A phenylalanine on a loop near the N terminus lay at the center of the binding site on the target, a bacterial ferrous iron transporter FeoA-like domain-containing protein. The binder was a nanobody, numbered here sequentially along its chain rather than by an antibody scheme. All structures and binding outcomes were computed, and none was measured in an assay.

Target sequence: MPLTFAKPGHTGVIQRILGKDEARRHLESLGFVVGAAVSVVAERGGNLILQIRDSRVALDRATASRILIS

Starting nanobody: QLQLVESGGGLVQAGGSMRLSCAASGSLEDYISGWHRQAPGKQRELVAAIFLPYTKYDDSVKGRFTISRDNTKNTVYLQMNSLKVEDTAVYYCARLDPESDPVYDYWGQGTQVTVSS

The two are predicted to dock like this:
């Protein structure tokens, strides 16, 4: 399921990241790796506020749509 | 270059139904695709999105609209039921390109949907 299809409060496990190796490496450098748990904290305008490990990260909807969760 | 061609728009009475089609010149597999709309004087807004088997709907259309996709025809559909005057807009088919930075969506030319009272 694309991360942007989840509601605030949902927690999922990253299954796949869509896109070329460069786009995937960028998200991985932010902590978004296959097997990591991610929680949707809030949606604000064009951004999702996400909890990944001990950090809160803001991603725009287009970028977050590349993350597939279970 | 991917081309998206919308069809099925027109005039319909409130309470009626209409089905929009979007034929893609290439594969929609592994891409998010969907429908946006723009009413006069308003910004373009998401109506529905699909990444099989998952779908997402704007709250204003839930229970009335259904998005579907036929992978053998590279075609996305929007079934619109119980239409309201507020649904009057130009409807655009789109495919999100996950490999772009900045994001470049592929967009169709749009099809007009007019709901009369």

In the starting model, that residue, target Phe5, was surrounded by binder Ile32 from CDR1 and Ala49, Phe51, Tyr54 and Lys56 from CDR2. CDR3 lay against target Leu18 and the helix bearing Ala62 and Arg66, while binder Asp30 formed a salt bridge with target Arg16. Each mutant was compared with its parent, the best design up to that point.

## Mutant 1: P53R

P53R in CDR2 was predicted to weaken binding. Binder Pro53 had no stable target contact, yet the mutant could not be placed reliably on the target. The proline may have shaped the loop carrying Phe51 and Tyr54.

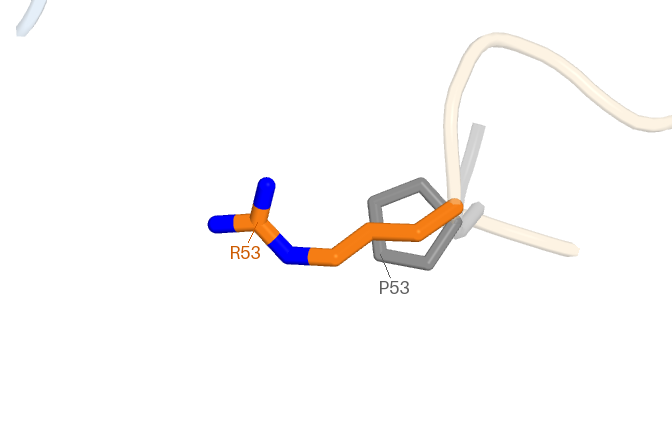
Close-up of P53R with the old side chain gray and the new one orange; target residues, blue in these close-ups, are too distant to appear here. These views use one predicted model apiece and draw its polar contacts as dashes; the description keeps to bonds found in a majority of the models.

## Mutant 2: F51R and S100G

Predicted affinity fell with F51R in CDR2 and S100G in CDR3. Binder Phe51 had rested against target Pro2, Phe5 and Leu68, and Ser100 had made a backbone hydrogen bond to target Arg66. No convincing complex emerged, perhaps because a charge entered a nonpolar patch or because glycine loosened CDR3.

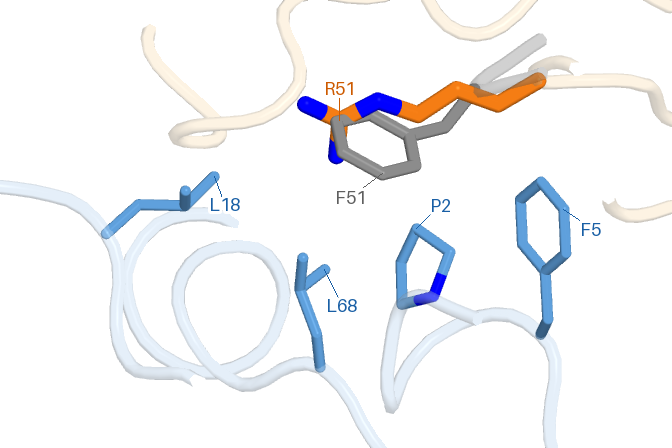
F51R beside target Pro2, Phe5, Leu18 and Leu68.

## Mutant 3: K56S

The CDR2 substitution K56S was computed to be unfavorable. Although close to the like charge of target Arg61, binder Lys56 had hydrogen-bonded to the backbone of target Thr4 and lain against Phe5. Serine left the binding geometry uncertain and was probably too short to do either job.

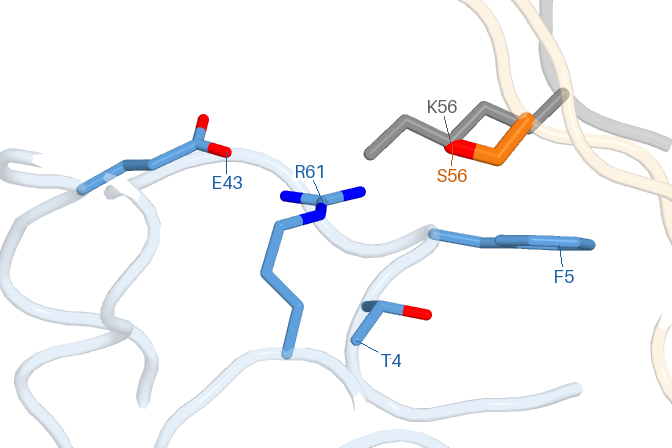
K56S with target Thr4, Phe5, Glu43 and Arg61.

## Mutant 4: I32M, F51Y and S100Y

The mutant combining I32M, F51Y and S100Y, one in each CDR, was predicted to bind more weakly. Binder Ile32 had touched target Pro2, Phe5 and Ser65, adjoining the patch under Phe51, while Ser100 had bonded to target Arg66. Longer or larger side chains may have crowded these surfaces, but the modelled complex was too uncertain to show it.

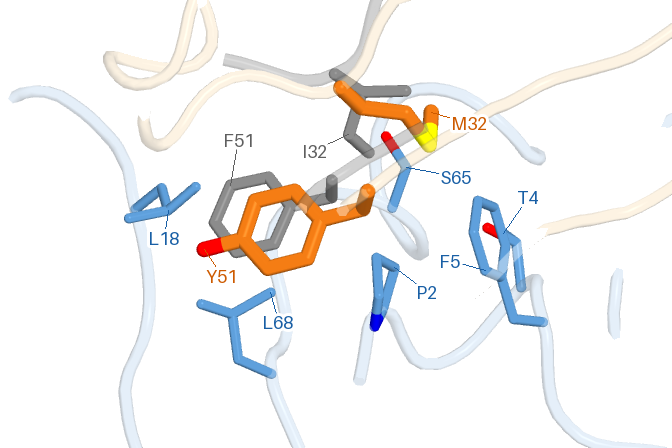
F51Y and I32M among target Pro2, Thr4, Phe5, Leu18, Ser65 and Leu68.

## Mutant 5: Y54K

For Y54K in CDR2, the predicted effect was negative. The ring of binder Tyr54 had covered target Met1, Pro2 and Phe5. A flexible, charged lysine was presumably a poor match for that nonpolar surface, and the mutant found no well-defined position.

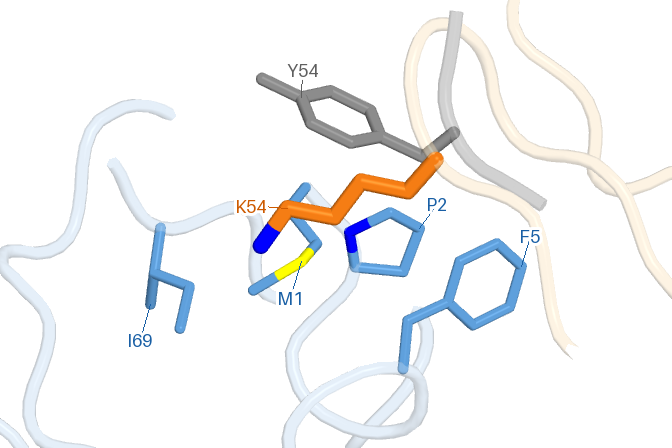
Y54K overlaid on the parent's pose, with target Met1, Pro2, Phe5 and Ile69.

## Mutant 6: A49D and K56M

Together, A49D and K56M in CDR2 were predicted to weaken binding. Both original residues had contacted target Phe5, and neither replacement could be located with confidence. Aspartate would put a charge beside the ring, while methionine would give up the amine that could bond to target Thr4. The starting design remained the parent.

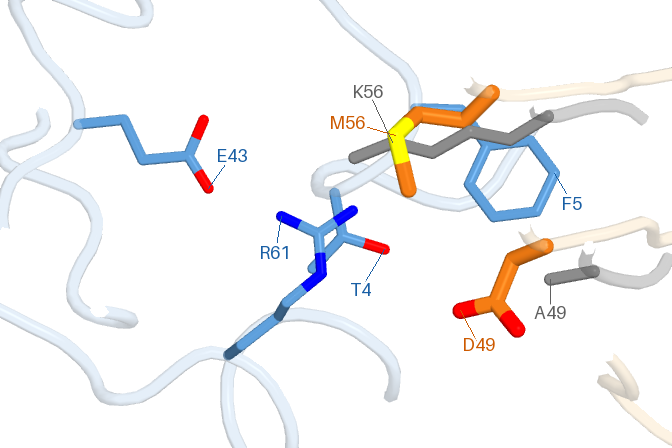
K56M and A49D near target Thr4, Phe5, Glu43 and Arg61.

## Mutant 7: L52E, L96Q and E99D

Predicted affinity rose with L52E in CDR2 and L96Q and E99D in CDR3. Binder Leu96 had only grazed target Ala62 and Ser65, whereas Gln96 hydrogen-bonded to Ser65. Binder position 52 made no lasting contact before or after. Asp99 still brushed target Gly19 and Lys20 but no longer Arg66, and binder Tyr54 lost its contact with target Pro2.

Pairing an amide with the serine was a plausible source of the gain, though no mutant isolated it. All three substitutions were carried forward.

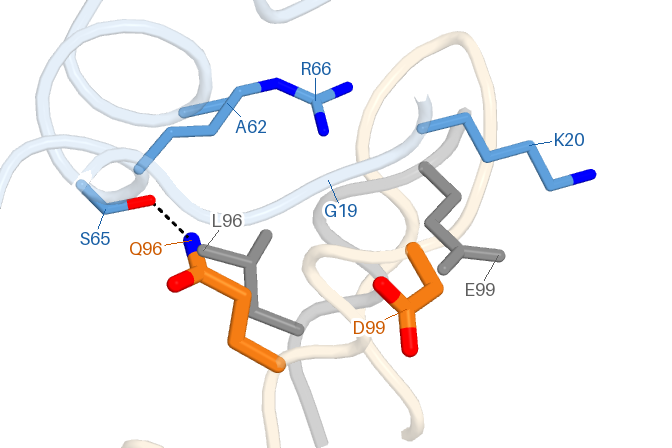
E99D and L96Q with target Gly19, Lys20, Ala62, Ser65 and Arg66.

## Mutant 8: F51S and S100L

F51S with S100L was computed to be strongly unfavorable. Serine could hardly fill the space binder Phe51 had occupied against target Pro2, Phe5 and Leu68, and no reliable complex was found. Leucine may also have disturbed the CDR3 backbone at target Arg66.

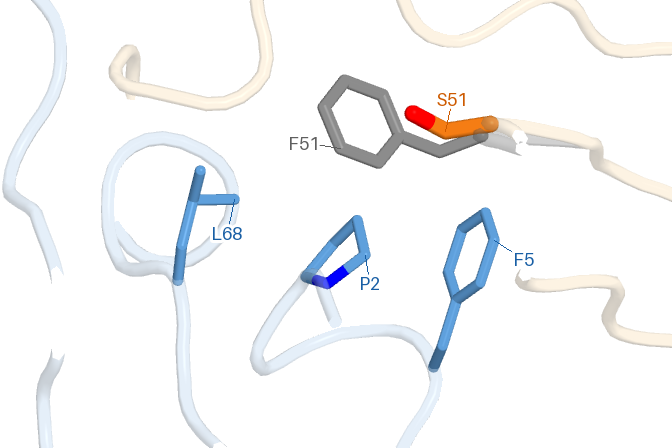
F51S superimposed on the parent's pose, with target Pro2, Phe5 and Leu68.

## Mutant 9: F51I, Y54F and V103W

With F51I, Y54F and V103W, predicted affinity fell sharply. In the parent, Phe51 had covered the patch around target Phe5, Tyr54 had met target Met1 and Phe5, and Val103 in CDR3 had fitted against target Ala62 and Arg66. The replacements were all hydrophobic, yet the mutant's placement was doubtful, suggesting that shape mattered too.

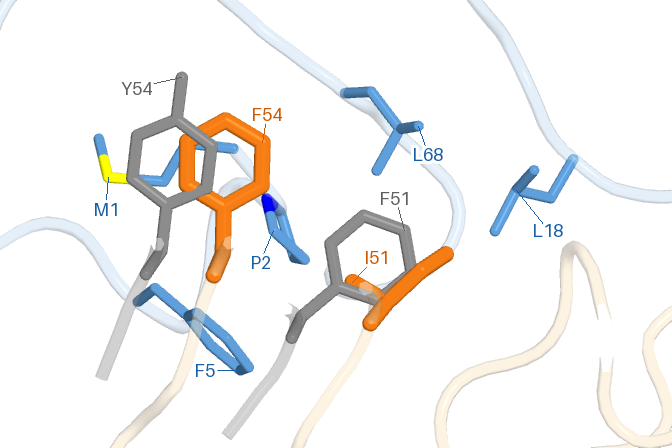
Y54F and F51I beside target Met1, Pro2, Phe5, Leu18 and Leu68.

## Mutant 10: S100E

S100E in CDR3 was predicted to strengthen binding. Binder Glu100 kept the backbone hydrogen bond to target Arg66, and its neighbor Asp101 gained a salt bridge with that arginine. The benefit therefore seemed indirect, perhaps arising from a shift in the loop or from more negative charge near Arg66. This mutant became the parent.

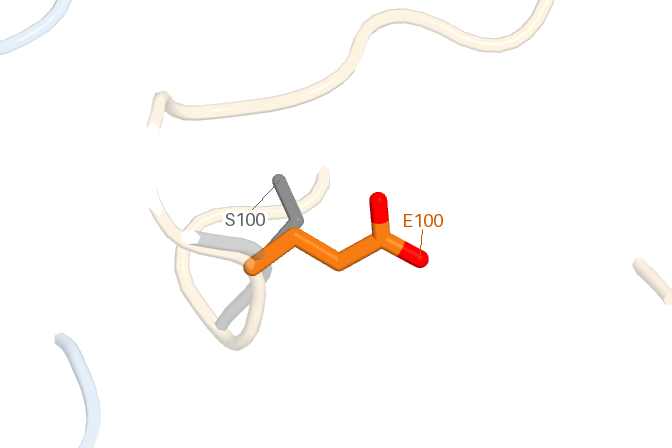
S100E, with no target residue near enough to be drawn.

## Mutant 11: P53R and D105T

The mutant carrying P53R in CDR2 and D105T in CDR3 was predicted to bind much more weakly. Neither position engaged the target steadily before or after, but binder Ile32 lost contact with target Pro2, as did binder Val103 with target Arg66. A change in loop shape on losing the proline would fit both this result and that of P53R alone.

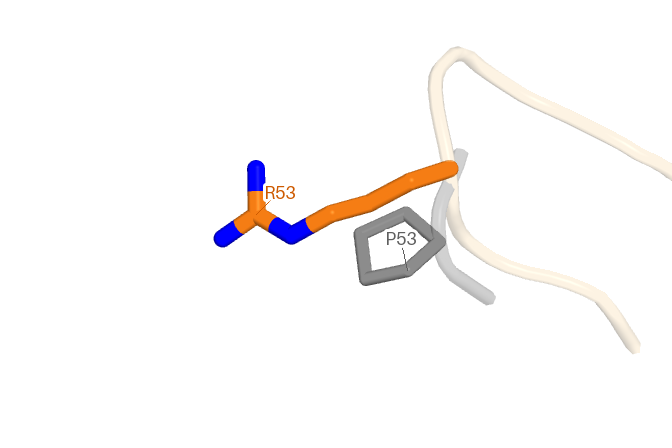
P53R, with no target residue within drawing range.

## Mutant 12: D30G and S33A

The predicted effect of D30G and S33A in CDR1 was negative. Binder Asp30 had already lost its initial salt bridge to target Arg16, and neither position held a stable contact in parent or mutant. The contacts did not explain the result.

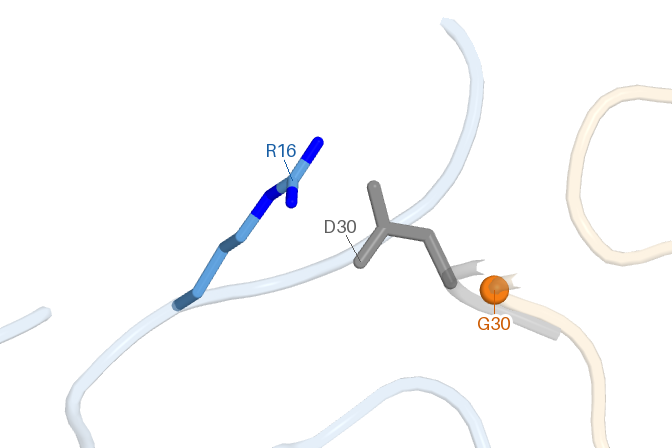
D30G and target Arg16.

## Mutant 13: I32L, F51L and V103Y

I32L, F51L and V103Y were together predicted to weaken binding greatly. Binder Ile32 and Phe51 had shared target Pro2 and Phe5, while Val103 had sat against target Ala62 and Arg66. The mutant had no dependable bound arrangement. The leucines may have fitted poorly, or tyrosine may have been too bulky beside the helix.

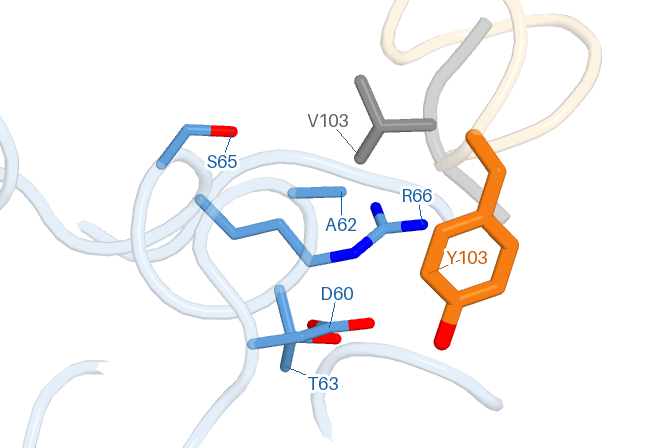
V103Y laid onto the parent's pose, with target Asp60, Ala62, Thr63, Ser65 and Arg66.

## Mutant 14: Y54L

Y54L caused a large fall in predicted affinity. Binder Tyr54 had lain against target Met1 and Phe5, and with leucine the complex was poorly defined. Taken with Y54K, this suggested that the position needed tyrosine's reach or flat ring, beyond simple hydrophobicity.

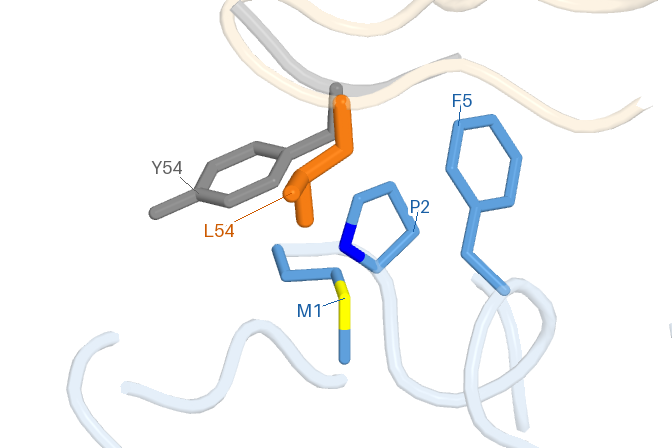
Y54L overlaid on the parent's pose, with target Met1, Pro2 and Phe5.

## Mutant 15: A49F and P98I

A49F in CDR2 with P98I in CDR3 was computed to be highly unfavorable. Binder Ala49 had abutted target Phe5, while Pro98 had contacted target Leu18 and made a backbone hydrogen bond to Arg66. No trustworthy placement remained, possibly because the added ring lacked room or because CDR3 lost the proline's constraint.

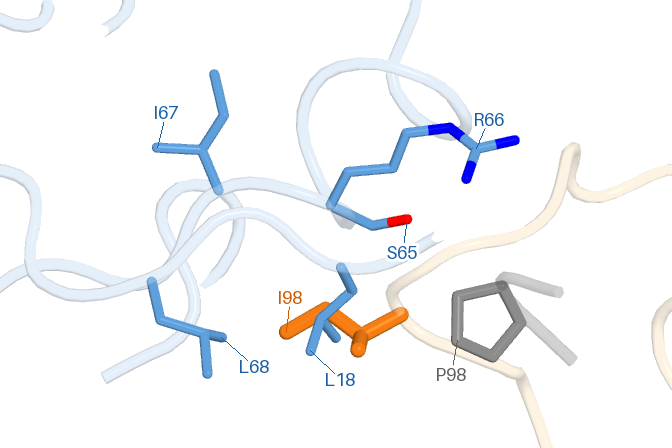
P98I superimposed on the parent's pose, with target Leu18, Ser65, Arg66, Ile67 and Leu68.

## Mutant 16: D30G and D105T

The mutant pairing D30G with D105T was predicted to bind more tightly, and both substitutions were kept. Neither binder position had a steady contact before or after, so the contacts offered no explanation. Each substitution had appeared in an unfavorable pair on the same parent, which cast suspicion on their partners, S33A and P53R, without showing which one helped here.

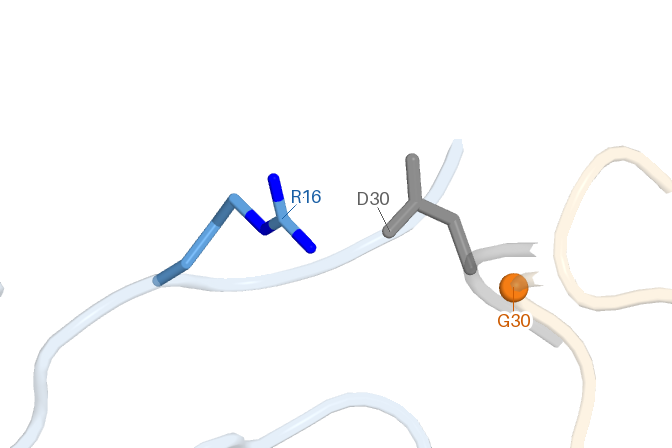
D30G shown with target Arg16.

## Mutant 17: D99E

D99E in CDR3 had a strongly negative predicted effect. Binder Asp99 had only skimmed target Lys20, yet restoring the original glutamate left the complex unresolved. So light a contact could not explain the loss, and the shorter side chain may instead have supported the loop's conformation.

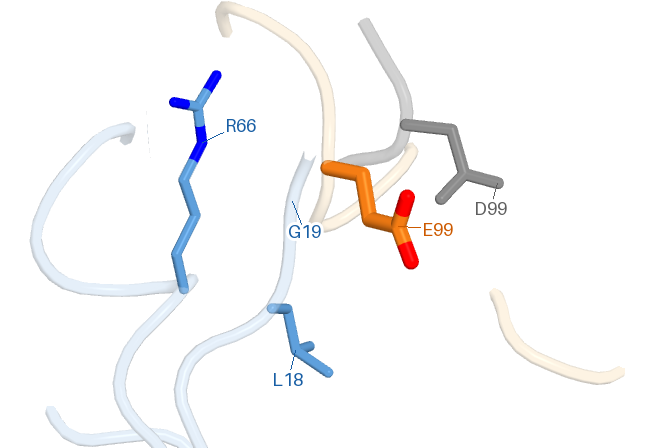
D99E near target Leu18, Gly19 and Arg66.

## The resulting design and what the predictions favored

Mutant 16 was the best design, carrying D30G, L52E, L96Q, E99D, S100E and D105T. It was predicted to bind far more tightly than the starting nanobody, although its interface was modelled with only moderate confidence.

Final nanobody: QLQLVESGGGLVQAGGSMRLSCAASGSLEGYISGWHRQAPGKQRELVAAIFEPYTKYDDSVKGRFTISRDNTKNTVYLQMNSLKVEDTAVYYCARQDPDEDPVYTYWGQGTQVTVSS

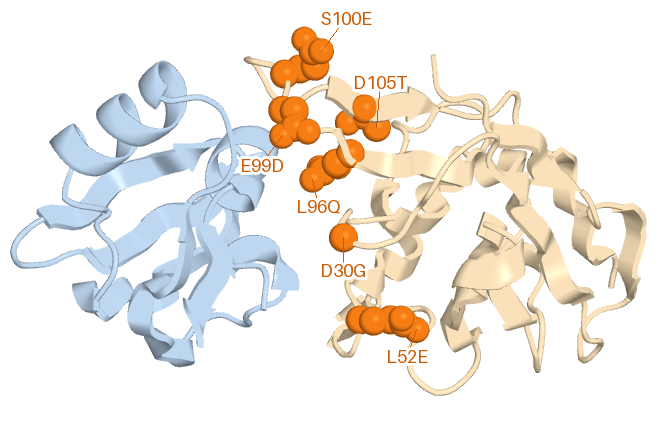
The final complex, with the target pale blue, the binder pale orange and the side chains that differ from the start as orange spheres.

Around target Phe5, the predictions favored retaining the binder's original cluster: branched Ile32, small Ala49, aromatic Phe51 and Tyr54, and long Lys56, which reached the backbone of target Thr4. Single substitutions supported this at positions 54 and 56, whereas 32, 49 and 51 were changed only in combinations. Along the target helix, they favored a polar Gln96 for target Ser65, and backbone hydrogen bonds from Pro98 and Glu100, an acidic Asp101 and a compact Val103 around target Arg66.

The predictions argued against adding charge to the Phe5 cluster, trading its aromatic rings for smaller side chains, or placing bulky rings at binder positions 49 and 103. They also favored keeping binder Pro53 and Asp99, which made little or no contact with the target but may have held their loops in shape.